Nanobody substitutions against a SnoaL-like protein from Hyphomonadaceae

The surface covered by this nanobody was a largely hydrophobic patch on a SnoaL-like domain-containing protein from Hyphomonadaceae. It spanned helices, strands and loops, with an arginine and a glutamate among its aromatic and aliphatic side chains. All structures and binding effects described here were computed, and none was measured in an experiment.

Target sequence: MGKEAFSRWLAAYAAALSNGNWTSCAKLFTEDAIFLPTPFDSPVRGGDRISAHLQAAWSRFDRVDFTAEAIAPGWAHWHVAAGLDVLEESVRFDGLLNAEFTGAEACTRLVLWTESLSPHEDDILAQRDA

Starting nanobody sequence: QVQLVESGGGLVQAGGSLRLSCAASGFTLGLSVVHWYRQAPGKEREWVAAILVILGSGHYADSVKGRFTISRDNAKNTVYLQMNSLKPEDTAVYYCNVILLFTPDPEYEYWGQGTQVTVSA

Modelled complex:
């Protein structure tokens, strides 16, 4: 998949998660697509099931601000700021994704690596430069 | 097999201290909000404190602010409520409530069985 096509898919993915557009999210995947929420888990199969999984995972937050940057063909670095209004807190997530395609438009395999960040831990490399 | 086990309740004189524990098994507390609620006989359940476990940040009801501290021990998968300067009006059954923030499971909210705290004059 070309760099520009992947960037378009990635933007659509980020927008779907940020806006809670779960029908649009499901259409980003093929009918037989495989989703690995972690590299070692049992796969979730099919765009509808993948979208439902992502919806359930993110739906306990009041707001989700998903951003991503392509770093190589089919690879992206992503960040989420997820808000909890009652506590006036935000949880930050940082991670990688790998997405595979057999055509220009729909993902056939998605793998996520996810870390949850505290505000104090988002500069880990600066803490190690001693 | 998900369980929440509260412990640390008991009888204490006014001005004393107790530490309540809420230990989780069958899941990791990391991406959760843990609440403490209390209910005195004949009264409505009252929110006491909350912790966003991944950040360790505590939030408190006005009636306990400055006297109670909520904290976590990630290695023991446990949240604590340190209760200092206890008053007779703190007498209640204390309940631990966990809400999982990042789970595809439709079962995302858990309650403990409660632990009795009695503060004598």
């Amino acid at each position: 998949m070309g760099k520009e096509a992947f960037s378009r898919w990635l933007a659509a993915y980020a927008a779907a998660l940020s806006n809670g557009n779960w029908t649009s999210c499901a259409k980003l995947f093929t009918e037989d697509a495989i989703f690995l929420p972690t590299p070692f888990d049992s796969p979730v199969r099919g765009g509808d099931r993948i979208s439902a999984h992502l919806q359930a995972a993110w739906s306990r937050f009041d707001r989700v601000d998903f951003t991503a940057e392509a770093i190589a063909p089919g690879w992206a670095h992503w960040h989420v700021a997820a808000g909890l209004d009652v506590l006036e807190e935000s949880v930050r997530f940082d991670g990688l994704l790998n997405a595979e395609f057999t055509g220009a438009e729909a993902c056939t395999r998605l793998v996520l690596w996810t870390e949850s960040l505290s505000p104090h831990e988002d500069d880990i490399l600066a803490q190690r430069d001693a | 097999q998900v369980q929440l086990v509260e412990s640390g309740g008991g009888l204490v004189q006014a001005g004393g201290s107790l530490r309540l524990s809420c230990a989780a098994s069958g899941f990791t507390l990391g991406l959760s909000v843990v609440h403490w609620y209390r209910q005195a006989p004949g009264k409505e359940r009252e929110w006491v404190a909350a912790i966003l476990v991944i950040l360790g940040s505590g939030h408190y009801a006005d009636s306990v602010k400055g006297r109670f501290t909520i904290s976590r021990d990630n290695a023991k998968n446990t949240v604590y409520l340190q209760m200092n300067s206890l008053k007779p009006e703190d007498t209640a059954v204390y309940y631990c409530n966990v809400i999982l923030l990042f789970t595809p499971d439709p079962e995302y909210e858990y309650w403990g069985q409660g632990t009795q705290v009695t503060v004598s004059a």

Residues were numbered sequentially along each chain, without an antibody numbering scheme. At the start, the nanobody's CDR1 placed Leu31 against target Phe93 and Val33 against target Leu87. CDR2 covered target Leu84, Leu87, Glu89, Val91, Ser116 and Pro119, while CDR3 met target His53, Ala57, Trp58, Arg60, Phe61, Leu84 and Phe93. Every substitution was in the nanobody, and each variant was made from and compared with the parent sequence, meaning the best design up to that point.

Tyr108Pro, in CDR3, was predicted to destabilize the complex severely. The tyrosine had rested against target Arg60, and without it the nanobody could not be placed reliably. Proline offers no aromatic face to an arginine and also restricts the backbone, so either effect could have contributed.

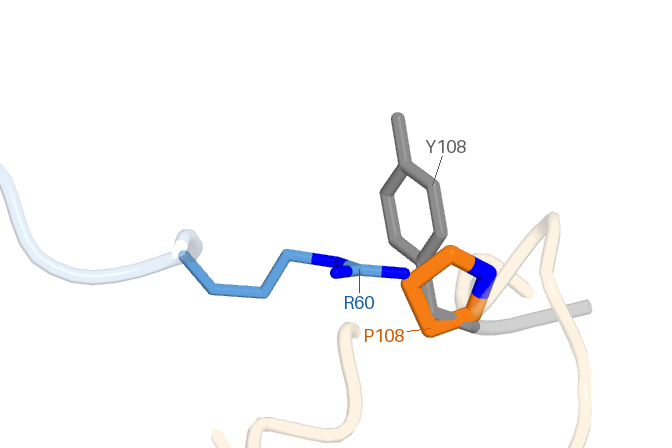
Tyr108Pro beside target Arg60, with the old side chain in gray, the new one in orange and the target in blue. Throughout, dashed lines are the polar contacts of just the one model drawn; the text goes by what most predictions agree on, which may be fewer bonds.

Pro104Ser, also in CDR3, came out ahead in the prediction and entered the parent sequence. Both residues lay against target His53, so the contacts did not explain the gain. Serine may have relaxed the loop or given the histidine a more suitable polar neighbor.

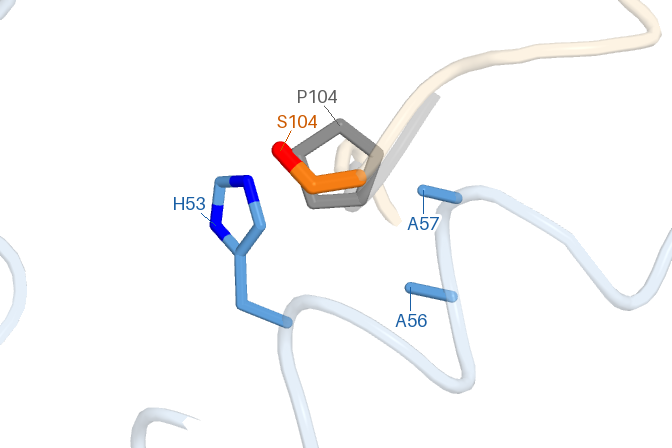
Pro104Ser with target His53, Ala56 and Ala57.

The variant combining Leu52Phe in CDR2 with Tyr108Asp in CDR3 was expected to be a much weaker binder. Leu52 had nestled against target Leu84, Glu89 and Val91, and Tyr108 against target Arg60. No dependable arrangement emerged for the variant, and the effect of a bulkier residue at 52 could not be separated from that of losing the ring at 108.

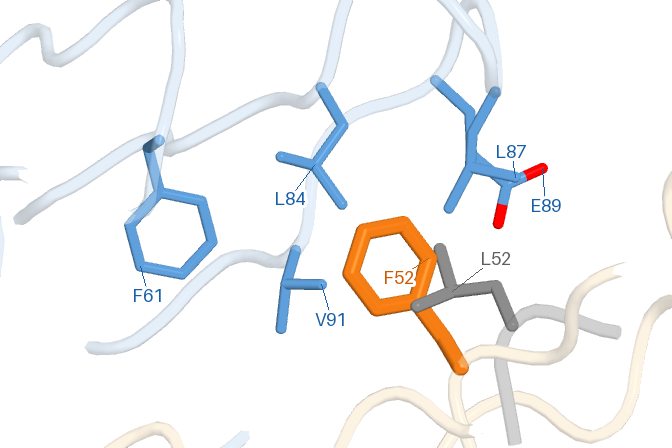
Leu52Phe among target Phe61, Leu84, Leu87, Glu89 and Val91.

His59Ala in CDR2, together with Thr103Phe in CDR3, finished about level in the prediction and was not kept. His59 had touched target Leu87 and hydrogen-bonded to Glu89, whereas alanine met target Val86 and Leu87. At 103, a backbone hydrogen bond moved from target Arg60 to His53, and the new ring reached target Ala57, Trp58 and Thr114. The nanobody shifted, exchanging other contacts as well, so gains and losses may have cancelled.

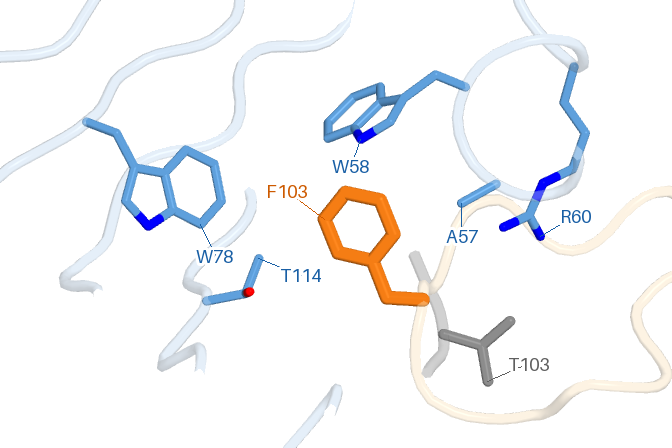
Thr103Phe with target Ala57, Trp58, Arg60, Trp78 and Thr114.

On its own, Tyr108Asp fell far behind in the prediction. The aspartate formed a salt bridge with target Arg60, and nanobody Ile99 also came into contact with that arginine. However, nanobody Thr103 lost its backbone hydrogen bond to Arg60, and nanobody Leu31 left target Ser116. A complementary charge was apparently a poor replacement for tyrosine packing and the loop arrangement that went with it.

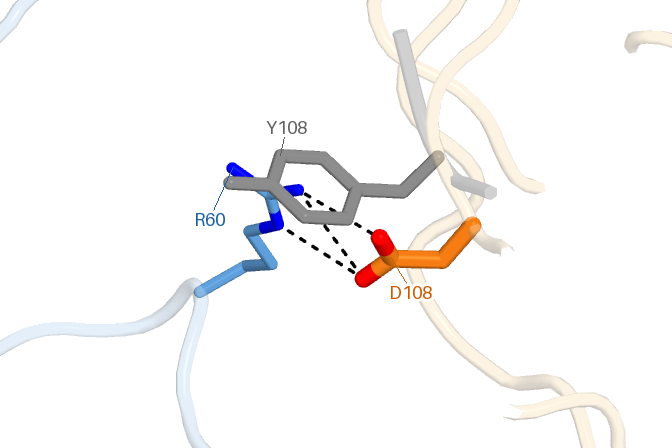
Tyr108Asp next to target Arg60.

The adjacent CDR2 substitutions Leu55Met and Gly56Asn were predicted to stabilize the complex, and both were carried forward. In the parent sequence, Leu55 had only grazed the target and Gly56 had made no consistent contact. Met55 now lay against target Pro119, Asn56 reached target His120, and nanobody Ile54 gained a backbone hydrogen bond to target Ser118. The loop seemed to sit more closely on this stretch, though neither substitution could be credited alone.

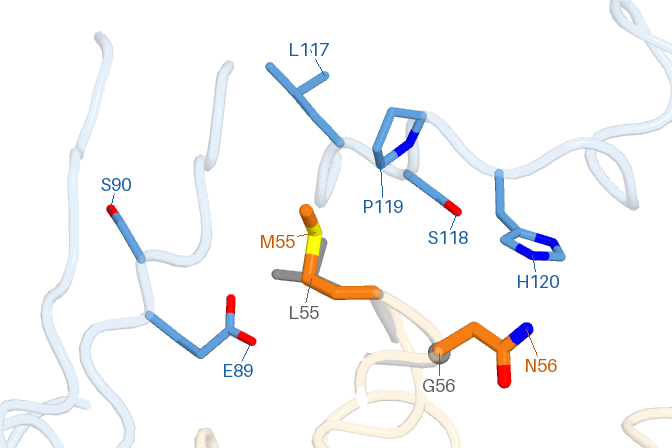
Leu55Met and Gly56Asn with target Glu89, Ser90 and Leu117 through His120.

Pairing Ala50Thr with Asn56Tyr, both in CDR2, gave what was expected to be a far weaker binder. Ala50 had only brushed target Leu87, while Asn56 had leaned on target His120. Both replacements added bulk, but the variant's position on the target was too uncertain to show whether either caused crowding.

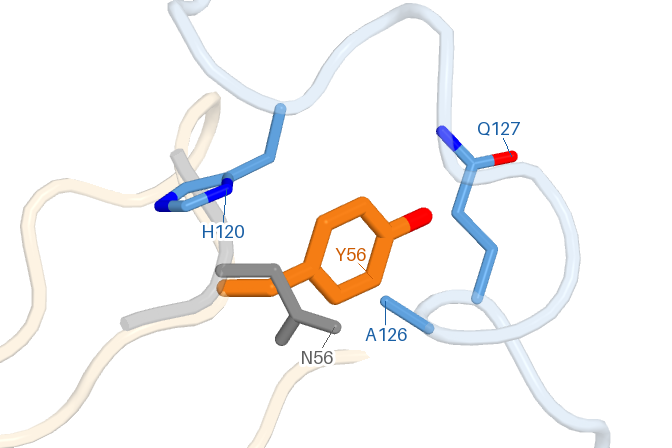
Asn56Tyr with target His120, Ala126 and Gln127.

Phe102Glu, in CDR3, was predicted to destabilize the complex greatly. The phenylalanine had occupied a hydrophobic site formed by target Ala57, Trp58 and Phe93. Glutamate instead made a hydrogen bond to target Ser116 and a backbone one to Arg60, as the nanobody shifted and its Leu52 left target Leu84 and Glu89. The new polar bonds probably could not repay the loss of aromatic packing.

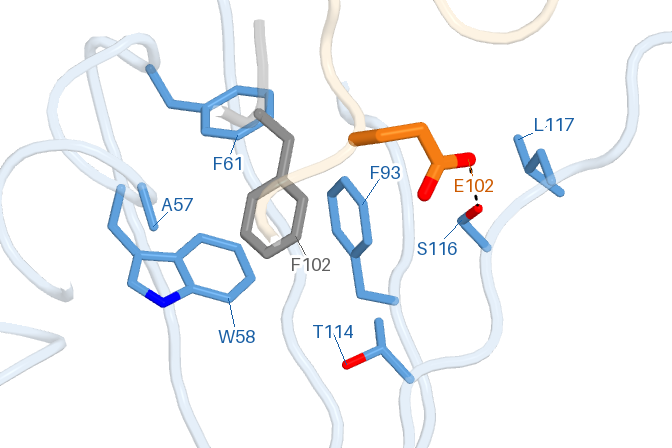
Phe102Glu among target Ala57, Trp58, Phe61, Phe93 and Ser116.

With Ile54Ala in CDR2, the nanobody came out far behind in the prediction. Isoleucine had covered target Val91, Ser116 and Ser118 while its backbone bonded to Ser118. The alanine variant had no well-defined placement. Since alanine can make the same backbone bond in principle, the missing side-chain bulk was the likelier cause.

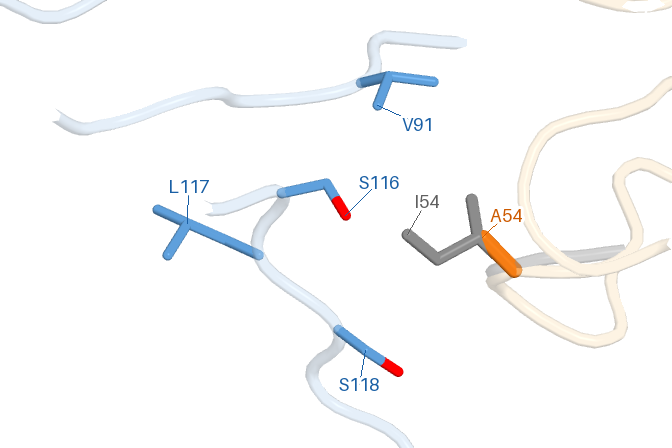
Ile54Ala with target Val91, Ser116, Leu117 and Ser118.

Ser104Gly, in CDR3, was expected to make a weaker binder. In the current parent sequence, the serine both touched and hydrogen-bonded to target His53, whereas glycine hardly reached His53, Ala56 or Ala57. Nanobody Leu100 also lost its backbone bond to target Arg60, and nanobody Ile54 its packing against target Ser118. A small polar side chain here may have helped steady the loop.

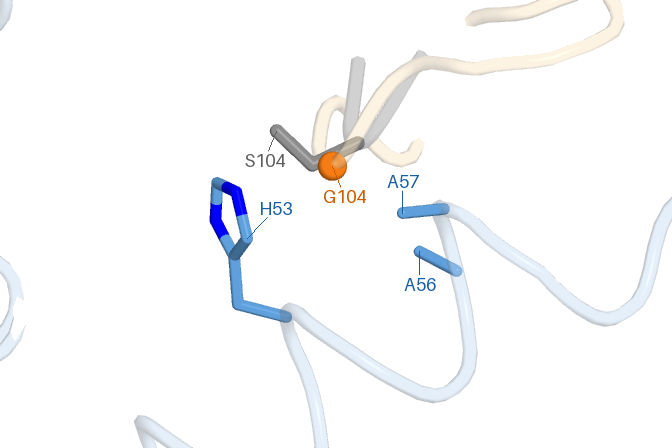
Ser104Gly beside target His53, Ala56 and Ala57.

Combining Ile54Phe with Ser104Gly put the variant far behind in the prediction. The pair altered the contacts with target Val91, Ser116 and Ser118 and removed the side chain facing target His53, and no trustworthy model of the complex resulted. Because Ser104Gly alone had cost less, the phenylalanine probably added to the damage, perhaps by fitting poorly in the space isoleucine had filled.

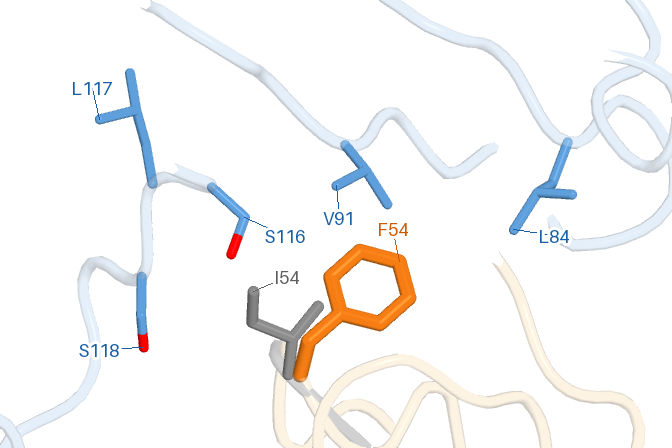
Ile54Phe with target Leu84, Val91 and Ser116 through Ser118.

Leu31Ile, in CDR1, was predicted to stabilize the complex and joined the parent sequence. Leucine had touched target Phe93 and Ser116. Isoleucine kept Phe93 and exchanged the serine for Val91, while nanobody Phe102 gained contact with target Phe61. Moving the side chain's branch closer to the backbone apparently gave a better fit to the nonpolar strand residues without adding size.

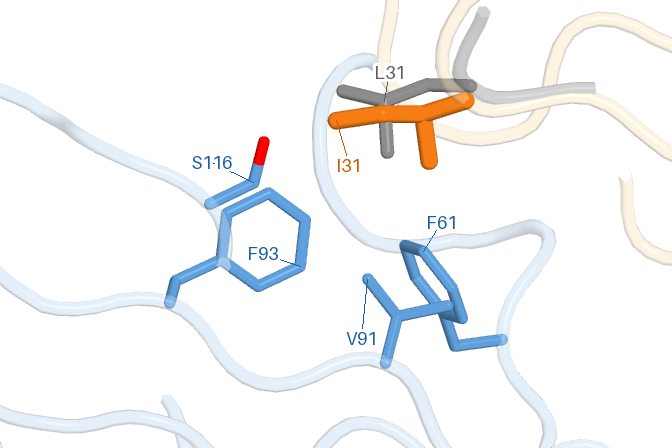
Leu31Ile among target Phe61, Val91, Phe93 and Ser116.

The CDR2 variant Leu52Val was expected to be a much weaker binder. Leucine had spanned target Leu84, Glu89 and Val91, and with valine the nanobody found no clear position. Valine is also hydrophobic but is a carbon shorter, which suggested that reach mattered here.

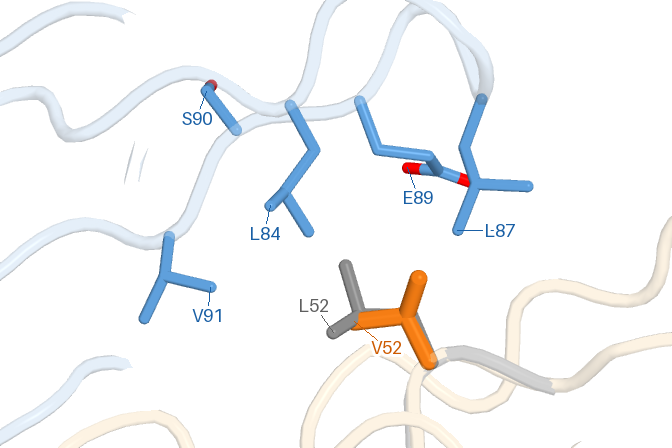
Leu52Val with target Leu84, Leu87, Glu89, Ser90 and Val91.

Leu52Met, at the same position, came out far behind in the prediction. Methionine was long enough in principle to reach leucine's partners, yet its contacts could not be established. Taken with the valine result and the earlier pair containing phenylalanine, this pointed to a need for leucine's particular branched shape.

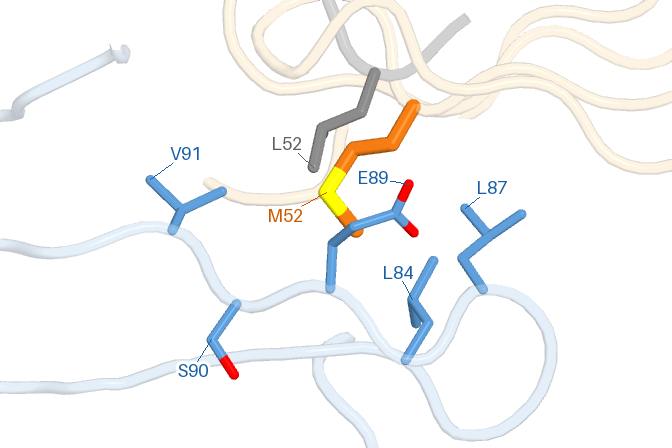
Leu52Met beside target Leu84, Leu87, Glu89, Ser90 and Val91.

Ala50Thr, this time alone, was predicted to destabilize the complex sharply. Although the alanine had scarcely met target Leu87, replacing it left the binding arrangement unresolved. So light a contact did not explain the loss, but threonine may have crowded the interface or disturbed the base of CDR2. This substitution could account for the earlier result with Asn56Tyr, leaving the tyrosine's own effect unknown.

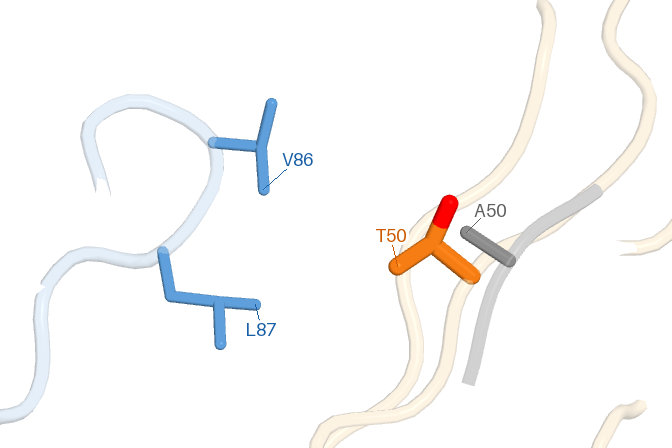
Ala50Thr near target Val86 and Leu87.

Leu100Thr and Leu101Trp, made together in CDR3, were expected to give a far weaker binder. Leu100 had bonded through its backbone to target Arg60, and Leu101 had sat against target Phe61 and Leu84. The variant could not be positioned with confidence. Tryptophan may have been too large, or threonine may have changed the loop's conformation.

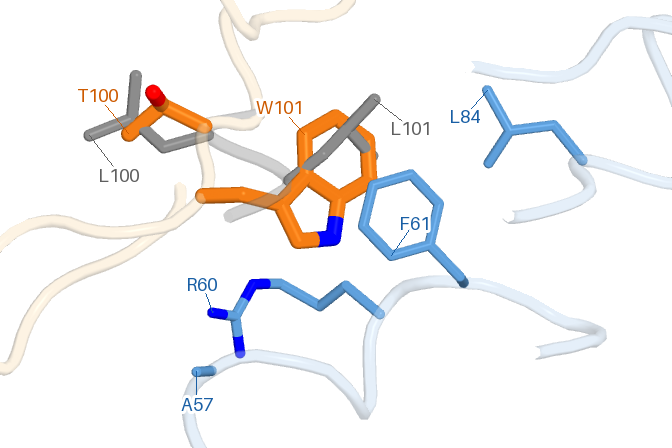
Leu100Thr and Leu101Trp with target Ala57, Arg60, Phe61 and Leu84.

Ala50Gln in CDR2 with Tyr108His in CDR3 ended far behind in the prediction. One enlarged the small residue near target Leu87, and the other put a smaller, more polar ring where tyrosine had met target Arg60. No reliable complex was obtained. Both positions had been sensitive to single substitutions, so either could have been responsible.

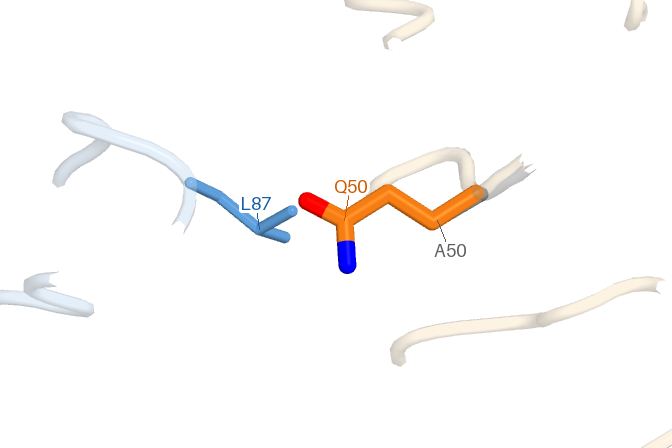
Ala50Gln next to target Leu87.

Phe102Gln, in CDR3, was predicted to destabilize the complex by a wide margin. The ring had contacted target Ala57, Trp58, Phe61 and Phe93, and the glutamine variant had no convincing placement. Since a neutral polar residue fared badly, as glutamate had, the loss of the hydrophobic ring was a better explanation than charge alone.

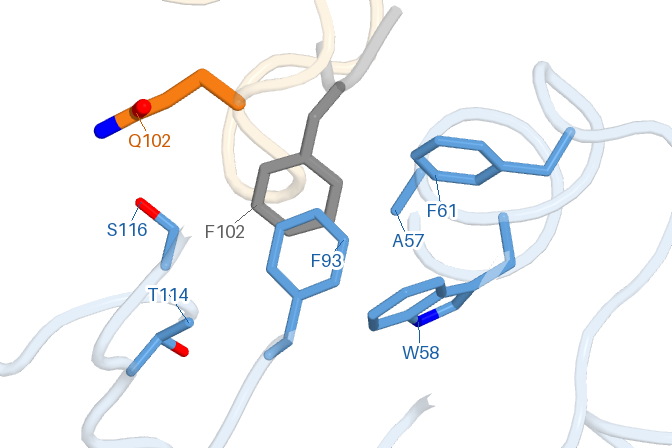
Phe102Gln among target Ala57, Trp58, Phe61, Phe93, Thr114 and Ser116.

The best design overall carried Leu31Ile, Leu55Met, Gly56Asn and Pro104Ser. It was expected to be a much stronger binder than the starting nanobody, and its interface was modelled with confidence.

Final nanobody sequence: QVQLVESGGGLVQAGGSLRLSCAASGFTLGISVVHWYRQAPGKEREWVAAILVIMNSGHYADSVKGRFTISRDNAKNTVYLQMNSLKPEDTAVYYCNVILLFTSDPEYEYWGQGTQVTVSA

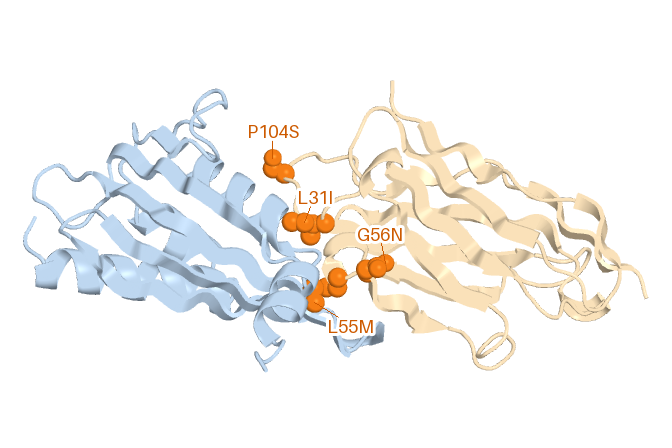
The final complex, with the target in pale blue, the nanobody in pale orange and the side chains that differ from the start as orange spheres.

Against this target, the predictions favored closely fitted hydrophobic side chains. In CDR3, these were Phe102 in the site formed by target Ala57, Trp58, Phe61 and Phe93, and Leu101 against target Phe61 and Leu84, although Leu101 was never changed alone. Across the target's strands, they favored leucine at nanobody position 52 and isoleucine at 31 and 54, all meeting target Val91, with a small alanine at 50.

Around this core, the favored design met target Arg60 with the Tyr108 side chain and backbone hydrogen bonds from Leu100 and Thr103. Nanobody Ser57 and His59 hydrogen-bonded to target Glu89, though His59 could be replaced as part of a pair at about no predicted cost. Serine was preferred over proline or glycine at 104, beside target His53. Met55 and Asn56 were favored together near target Pro119 and His120, although only the methionine's contact persisted in the final model.

The predictions argued against polar residues at 102, aspartate or proline at 108, a shortened side chain at 54, added bulk at 50 and even conservative replacements at 52. They favored preserving the existing packing over trading it for a new salt bridge or hydrogen bond.